# Tuning a nanobody against a DUF3077 protein

The starting design is a 120-residue nanobody lying across the helices of its target, a DUF3077 domain-containing protein from Gammaproteobacteria. CDR1 and CDR2 cover a largely hydrophobic helical surface, while CDR3 and the framework hold the target's N-terminal stretch. Every structure and binding effect described here is computed, not measured.

Target sequence: MKKIVPDPPDSFPIPYISIIADLSLEDAKAHAAALMDSLSGTIELYLSTGAEDQRNVLLDNMGILTELLRALFGHMSTLERVHE

Starting nanobody, numbered sequentially along the chain: EVQLVESGGGVVQPGRSLRLSCAASGFTFSISNMHWVRQAPGKGLEWIGNIFPFGLLLYNPSLKSLVTISRDDSTNTLYLQMNSLRAEDTAIYYCARDVGLKLSYSSLYWGKGTLVTVSS

This is the structural model for those sequences.
């Protein structure tokens, strides 16, 4: 049976940026710590996993977590400039 | 092979709570980034949130106070708890597995959805 979903628009990102944009500097730091813990756990599981399909899923997760961290640090940099 | 089967939908009165389930099979659930997304009649897709392995949660800020996502890796089940339901929460609710590197709906593998109707 074929899975059918609505066709998304071409530029249809999941709105992670709206989560980041509303964070205070202190909340952003807390989110960064949580993302780093999740990334660390994902790396450890990757290193202990031999199955290539599982390793590829874990690499994809690491990519998403890294992009979230990059966006979060960019937001924190903006907040520091505004407060200066 | 990959299957996502949502359940728990139905007609519910405003102000009530409802828990949706998504039974997953055909892939390794415990290492998968899983999402809930909904589509109200005549509207576009609205991302509810996602849960990473190890329990990291991200929520749509407009829904964060109304929903809770959880997972049970021992039963390969994803959950969505919804509280204080309103008529505007009427939608088809989809469980989805993230299968890509991009943060977009196009990287999701979707279930068939379950209809929730909030009606007085």
């Amino acid at each position: 049976m074929k899975k059918i979903v609505p066709d998304p628009p071409d530029s249809f990102p999941i709105p992670y940026i709206s989560i980041i944009a509303d964070l205070s500097l202190e909340d952003a730091k807390a989110h960064a710590a949580a993302l780093m813990d999740s990334l660390s756990g994902t790396i450890e599981l990757y290193l202990s996993t031999g199955a290539e399909d599982q390793r590829n899923v874990l690499l994809d997760n690491m990519g998403i977590l890294t992009e979230l961290l990059r966006a979060l640090f960019g937001h924190m940099s903006t907040l520091e400039r505004v407060h200066e | 092979e990959v299957q996502l089967v949502e359940s728990g939908g139905g007609v519910v009165q405003p102000g009530r709570s409802l828990r949706l389930s998504c039974a997953a099979s055909g892939f390794t659930f415990s290492i998968s980034n899983m999402h809930w997304v909904r589509q109200a009649p005549g509207k576009g897709l609205e991302w509810i949130g996602n849960i990473f392995p190890f329990g990291l949660l991200l929520y749509n800020p407009s829904l964060k106070s109304l929903v809770t996502i959880s997972r049970d890796d021992s039963t390969n089940t994803l959950y969505l708890q919804m509280n204080s339901l309103r008529a505007e929460d009427t939608a088809i609710y989809y469980c989805a597995r993230d299968v890509g590197l991009k943060l977009s709906y196009s990287s999701l593998y979707w279930g068939k959805g379950t209809l929730v109707t909030v009606s007085s």

In CDR1, Thr28 hydrogen-bonds to target Gln54, and Ile31 nestles among target Gln54, Val57 and Leu58, its backbone bonded to Asn61. In CDR2, Phe52 rests on target Ile64, Leu65 and Leu68, Phe54 on Gly41 and Leu45, and Leu56 on Leu35 and Ser38. In CDR3, Leu103 and Tyr105 pair their backbones with target Ile14 and Phe12. Each candidate is made from, and compared with, the best design so far, which I call the working design.

## Serine 32 to tyrosine, leucine 101 to proline

Upon mutation of serine 32 to tyrosine and leucine 101 to proline, the complex is predicted to form far more readily. Tyr32 packs against target Val57, which serine only grazes. Pro101 keeps the contact with target Asp60 and adds Ile64. Better hydrophobic coverage and a stiffer CDR3 could both contribute, but their effects cannot be separated. This becomes the working design.

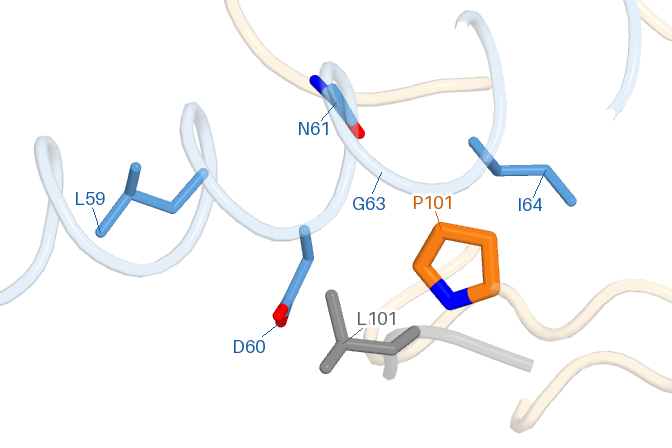
Leucine 101 (old side chain, gray) to proline (new, orange), with target Asp60, Asn61, Ile64 and neighbors in blue. In every panel, a dashed line is a polar contact in that particular model; the discussion ignores those that don't recur across predictions.

## Phenylalanine 54 to leucine, tyrosine 105 to leucine

Once phenylalanine 54 and tyrosine 105 both become leucine, the binder is expected to grip about as tightly as the working design, which stays. Phe54 now spans target Ser38, Gly41, Thr42 and Leu45. Leucine retains Gly41 and Leu45, apparently enough of that patch. Leu105 finds no stable partner, but the tyrosine it replaces only skims the target in this pose.

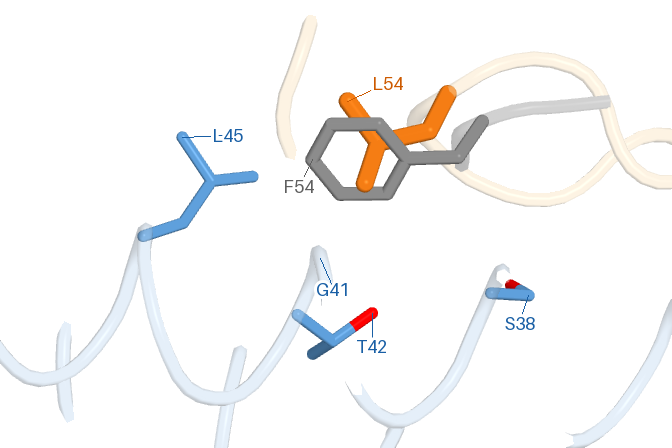
Phenylalanine 54 to leucine, with target Ser38, Gly41, Thr42 and Leu45.

## Isoleucine 31 to asparagine, aspartate 98 to lysine

Following mutation of isoleucine 31 to asparagine and aspartate 98 to lysine, predicted binding is reduced. Asn31 hydrogen-bonds to target Gln54 but leaves Val57, and binder Thr28 loses its own bond to Gln54. In CDR3, Lys98 newly reaches target Ile64. Both mutations bring polar groups to greasy surfaces, so either could be responsible, and neither is kept.

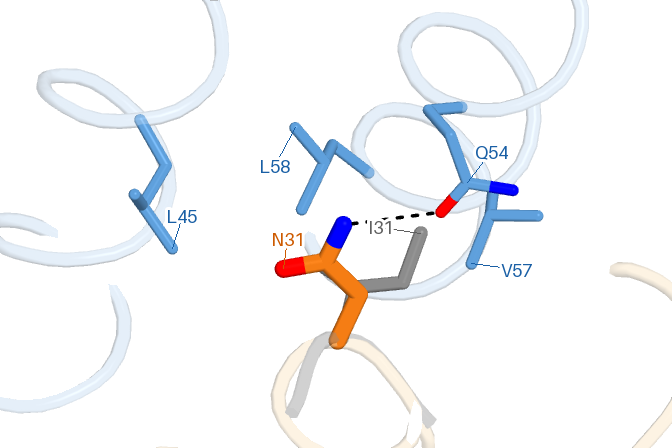
Isoleucine 31 to asparagine, with target Leu45, Gln54, Val57 and Leu58.

## Isoleucine 31 to serine, serine 106 to glutamate

Within the binding loops, changing isoleucine 31 to serine and serine 106 to glutamate strongly disfavors predicted binding. Beforehand, Ile31 covers target Val57 and Leu58, and Ser106 shares a backbone hydrogen bond with target Phe12. The mutant cannot be placed reliably, so its contacts are unknown and lost packing is only my guess. Both mutations are dropped.

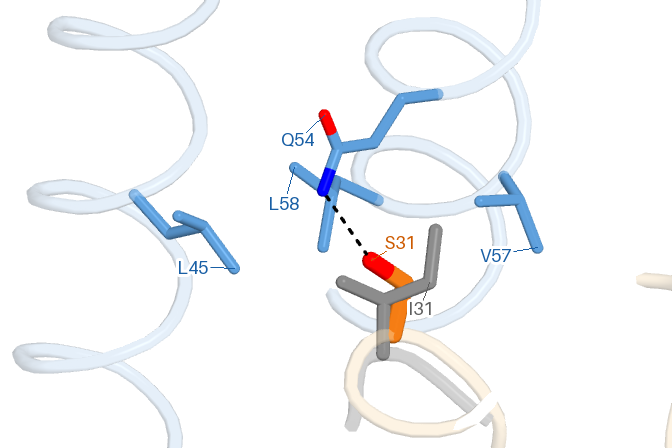
Isoleucine 31 to serine, with target Leu45, Gln54, Val57 and Leu58.

## Phenylalanine 54 to glycine

Here is how phenylalanine 54 to glycine fares: it is predicted to bind worse. The ring's packing across target Ser38, Gly41, Thr42 and Leu45 disappears, as does the backbone bond from binder Pro53 to Ser38. Having no side chain, target Gly41 probably leaves a hollow in the helix for the binder to fill. Phe54 stays.

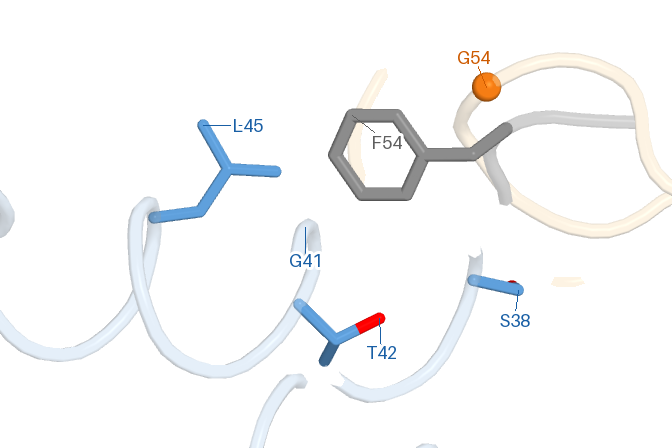
Phenylalanine 54 to glycine, with target Ser38, Gly41, Thr42 and Leu45.

## Aspartate 98 to methionine, serine 104 to tryptophan

Relative to the working design, changing aspartate 98 to methionine and serine 104 to tryptophan lowers computed affinity. Met98 finds target Phe12, but binder Leu108 loses it. Trp104 merely brushes target Phe12 and Pro13 and lacks serine's backbone bond to Ile14. The added bulk may unsettle how CDR3 meets this loop, and the pair is set aside.

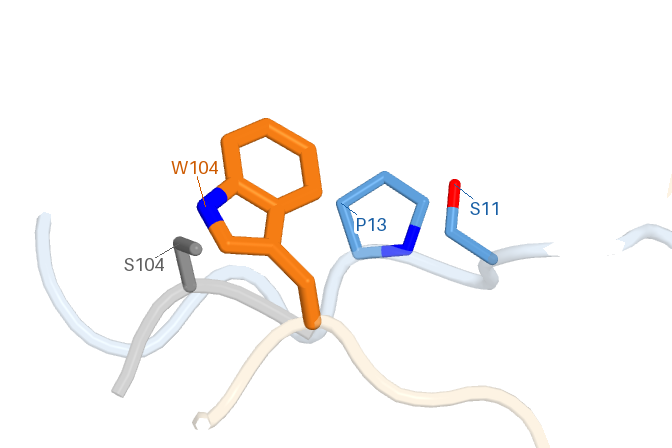
Serine 104 to tryptophan near target Ser11 and Pro13, with the old binder laid onto the new pose.

## Isoleucine 31 to threonine

Upon mutation of isoleucine 31 to threonine, the modelled complex forms far less readily. Threonine keeps target Leu58 and the backbone bond to Asn61, and even hydrogen-bonds to Gln54, but it gives up Val57. This mutation stands alone, so it is good evidence that a polar bond cannot replace nonpolar bulk here. Ile31 remains.

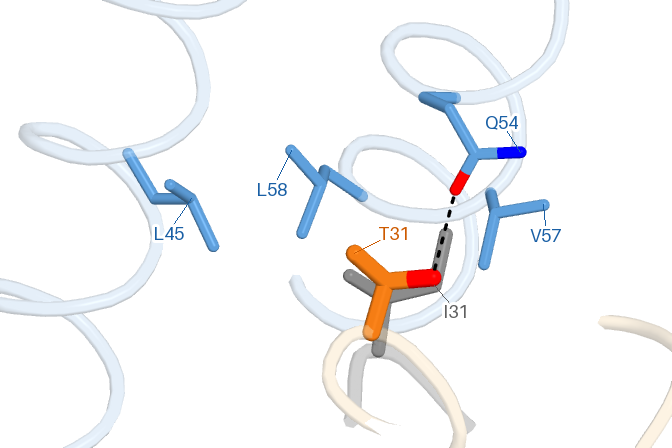
Isoleucine 31 to threonine, with target Leu45, Gln54, Val57 and Leu58.

## Threonine 28 to valine

Once threonine 28 becomes valine, the binder is expected to hold the target more loosely. Valine has nearly the same shape and still touches target Gln54, but it cannot make the hydrogen bond. That points to the hydroxyl as the useful part, and Thr28 is retained.

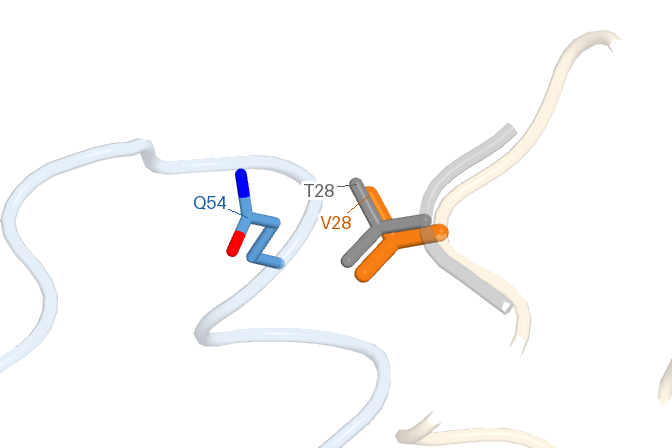
Threonine 28 to valine, beside target Gln54.

## Threonine 28 to leucine, phenylalanine 54 to tyrosine

After changing threonine 28 to leucine and phenylalanine 54 to tyrosine, predicted binding falls. Leu28 touches target Gln54 without bonding to it. Tyr54 hydrogen-bonds to the backbone of target Gly41 but leaves Ser38, Thr42 and Leu45. Either loss could matter, and neither mutation goes forward.

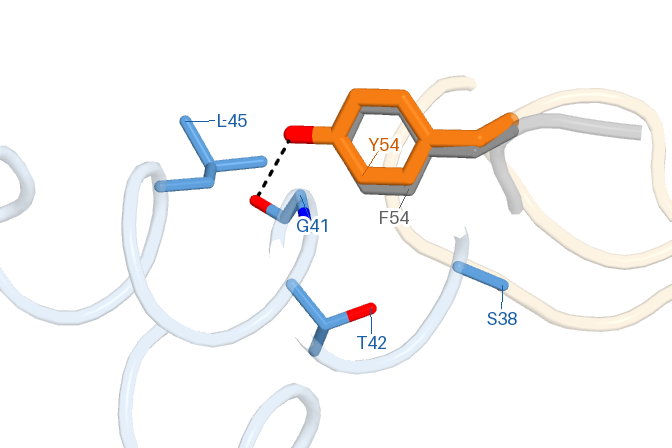
Phenylalanine 54 to tyrosine, with target Ser38, Gly41, Thr42 and Leu45.

## Leucine 108 to aspartate

Within CDR3, leucine 108 to aspartate disfavors computed binding. Leucine leans on target Phe12, whereas aspartate makes no lasting contact. A short, charged side chain is probably a poor partner for that aromatic ring, so Leu108 stays.

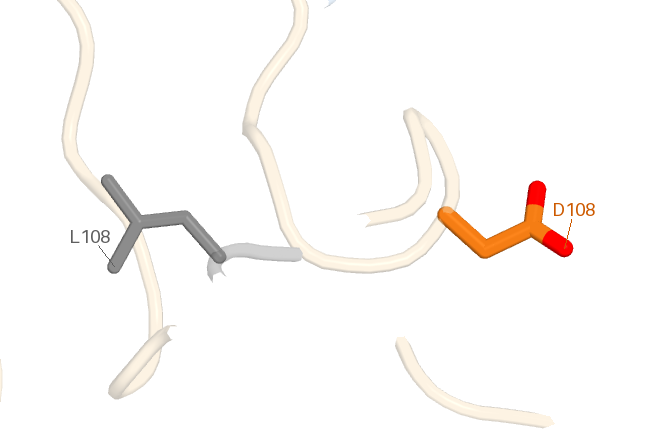
Leucine 108 to aspartate, with the old binder laid onto the new pose and no target residue near enough to draw.

## Aspartate 98 to glutamine

As for aspartate 98 to glutamine, this candidate is predicted to bind better. Aspartate only grazes target Tyr16, while glutamine packs against Ile64. A longer, uncharged side chain plausibly suits that nonpolar surface. Contacts also shift elsewhere: binder Val37 and Leu45 release target Phe12, and binder Tyr109 picks up target Lys2. Gln98 joins the working design.

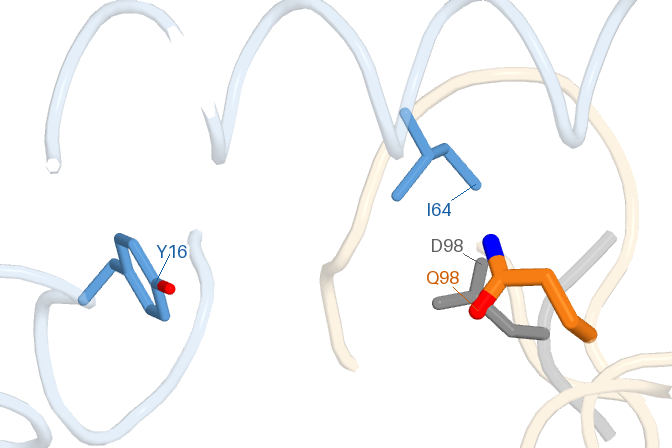
Aspartate 98 to glutamine, with target Tyr16 and Ile64.

## Serine 106 to asparagine, tyrosine 109 to phenylalanine

Against the new working design, changing serine 106 to asparagine and tyrosine 109 to phenylalanine leaves predicted affinity about level. Position 106 trades glancing contacts with target Pro9 and Asp10 for one with Pro8, and Phe109 lets go of target Lys2. These contacts seem peripheral, and the pair is not adopted.

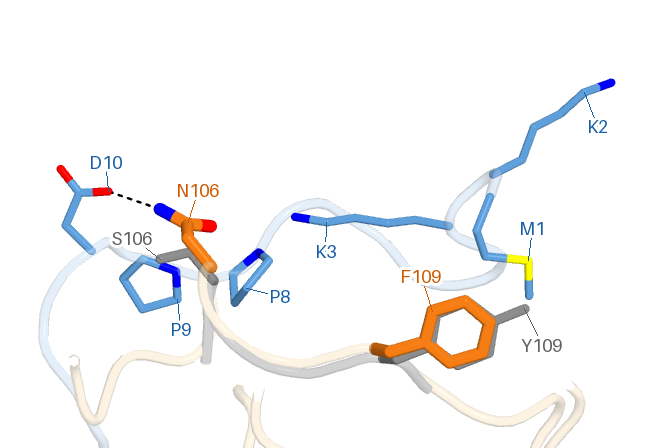
Serine 106 to asparagine and tyrosine 109 to phenylalanine, with target Lys2, Pro8, Pro9, Asp10 and neighbors.

## Tyrosine 105 to proline

Upon mutation of tyrosine 105 to proline, the modelled complex forms about as readily. Tyrosine lies against target Pro8, Pro9 and Pro13, and proline against Pro8 and Phe12. Binder Val37, Leu108 and Trp110 also close on Phe12. It looks like an even exchange of packing, and Tyr105 stays.

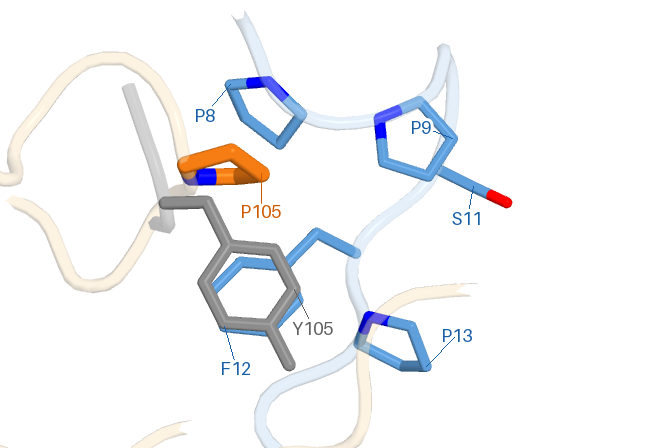
Tyrosine 105 to proline, with target Pro8, Pro9, Phe12 and Pro13.

## Isoleucine 31 to tyrosine, tyrosine 105 to tryptophan

Once isoleucine 31 becomes tyrosine and tyrosine 105 becomes tryptophan, the predicted grip is about the same. Tyr31 loses target Val57 but keeps Leu58, reaches Leu45 and hydrogen-bonds to Thr49, so a large ring may recover what it gives up. Trp105 swaps target Pro8 for Phe12. The working design stands.

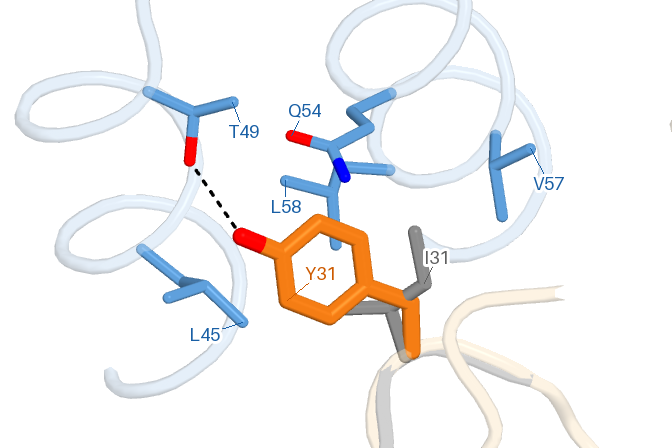
Isoleucine 31 to tyrosine, with target Leu45, Thr49, Gln54, Val57 and Leu58.

## Tyrosine 59 to lysine

Following mutation of tyrosine 59 to lysine, computed binding is essentially unaltered. Either residue at this CDR2 position scarcely reaches target Ile19, which probably explains the tolerance for such different chemistry. Tyr59 remains.

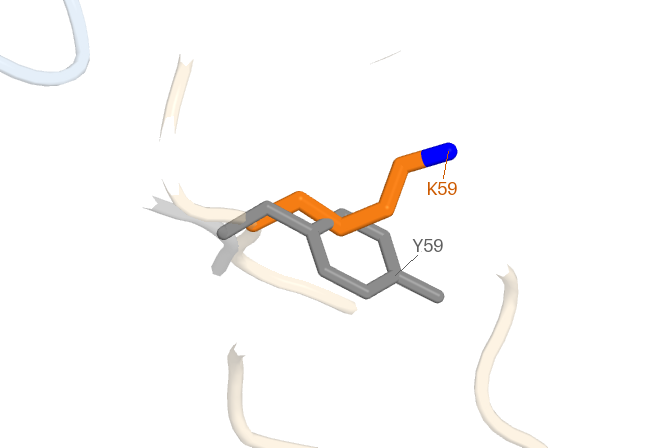
Tyrosine 59 to lysine, with no target residue near enough to draw.

## Asparagine 33 to valine, serine 104 to valine

Within CDR1 and CDR3, changing asparagine 33 to valine and serine 104 to valine favors predicted binding. Val104 gives up serine's hydrogen bond to the backbone of target Asp10, keeps Ser11 and adds nonpolar packing on Phe12. Position 33 hardly meets the target before or after, so contacts do not explain any part it plays. Both enter the working design.

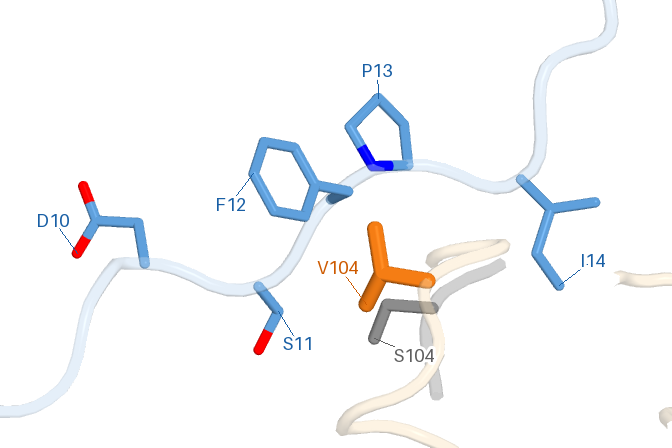
Serine 104 to valine, with the target loop from Asp10 to Ile14.

## Threonine 28 to serine, valine 104 to serine

Take threonine 28 to serine with valine 104 to serine, and the candidate is predicted to bind about the same. Ser28 preserves the hydrogen bond to target Gln54, consistent with the hydroxyl being what counts. Ser104 loses target Ser11 and Phe12, which cautions against crediting Val104 alone for the previous gain. Neither mutation is kept.

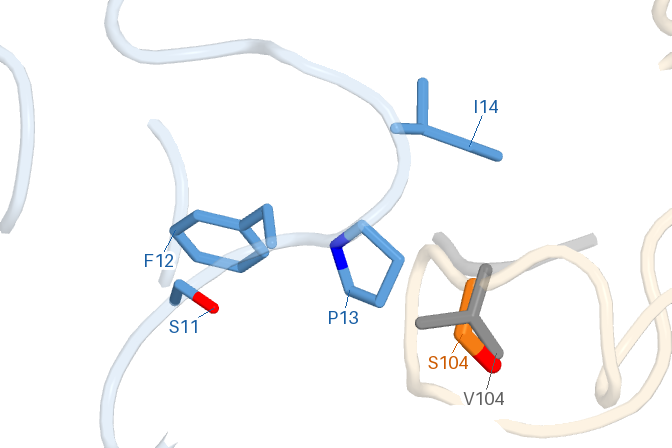
Valine 104 to serine, with target Ser11, Phe12, Pro13 and Ile14.

## Isoleucine 31 to glutamine, serine 106 to threonine

Compared with the working design, changing isoleucine 31 to glutamine and serine 106 to threonine lowers predicted affinity. Like tyrosine, Gln31 exchanges target Val57 for Leu45, but it offers neither a ring nor the bond to Thr49. Position 106 has no persistent contact either way, making Gln31 the likelier cause. The pair is dropped.

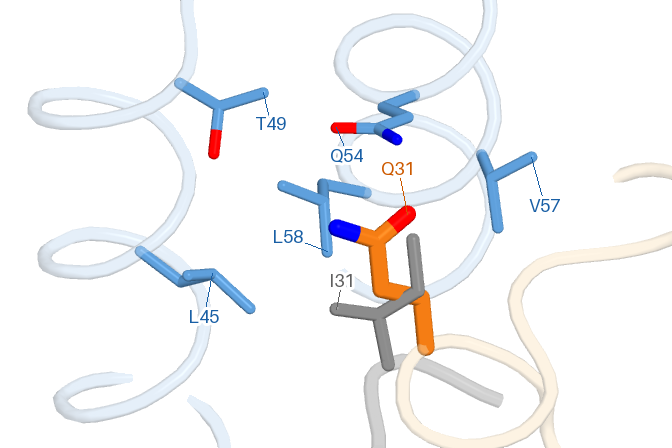
Isoleucine 31 to glutamine, with target Leu45, Thr49, Gln54, Val57 and Leu58.

## Proline 53 to threonine, leucine 56 to methionine

Upon mutation of proline 53 to threonine and leucine 56 to methionine, the complex is predicted to form less readily. Leu56 covers target Ala34, Leu35 and Ser38, while methionine holds only Leu35. Position 53 touches lightly in both cases, though proline may help shape CDR2. Poorer packing or a looser loop could be responsible, and both mutations are discarded.

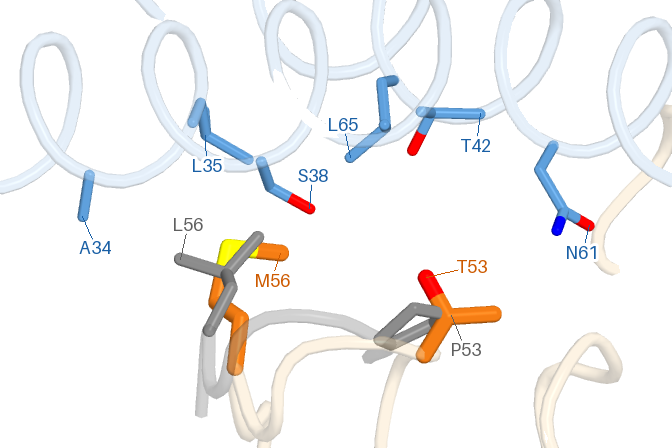
Leucine 56 to methionine and proline 53 to threonine, with target Ala34, Leu35, Ser38, Asn61 and neighbors.

## The resulting design and what the target wants

The best design carries serine 32 to tyrosine, asparagine 33 to valine, aspartate 98 to glutamine, leucine 101 to proline and serine 104 to valine. It is predicted to bind far better than the start, with a confidently modelled interface.

Final sequence: EVQLVESGGGVVQPGRSLRLSCAASGFTFSIYVMHWVRQAPGKGLEWIGNIFPFGLLLYNPSLKSLVTISRDDSTNTLYLQMNSLRAEDTAIYYCARQVGPKLVYSSLYWGKGTLVTVSS

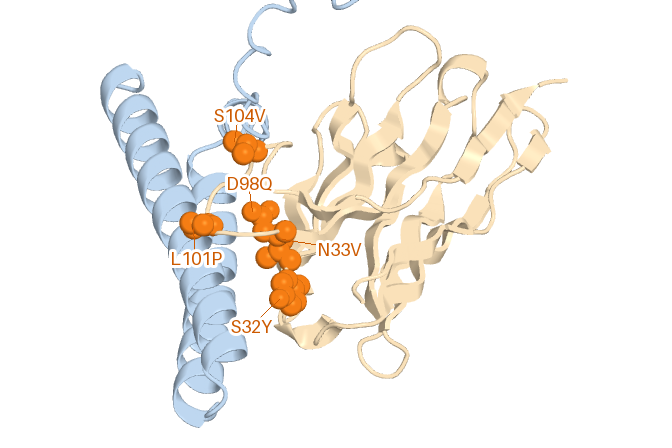
The whole final complex, with the target pale blue, the binder pale orange and side chains that differ from the start as orange spheres.

The predictions favor broad nonpolar coverage of the target's helices. Binder Ile31 and Tyr32 cover target Val57, Phe54 covers Gly41 and Leu45, and Leu56 covers Ala34, Leu35 and Ser38. Binder Phe52, Leu103 and a neutral Gln98 gather around target Ile64, with Pro101 nearby on Asp60. Binder Trp47, Leu58 and Pro61 hold the target's Ile14 to Ile19 stretch, although these, like Phe52 and Leu103, are never varied.

They also favor a small hydroxyl side chain at binder position 28 for target Gln54, substantial hydrophobic surface at 31 and 54, and leucine over aspartate at 108, while 59, 105 and 109 appear tolerant. The changes to avoid are small polar or amide side chains at 31, glycine at 54 and loss of the hydroxyl at 28. On these helices, a new hydrogen bond is not predicted to repay lost hydrophobic packing unless that packing is replaced too.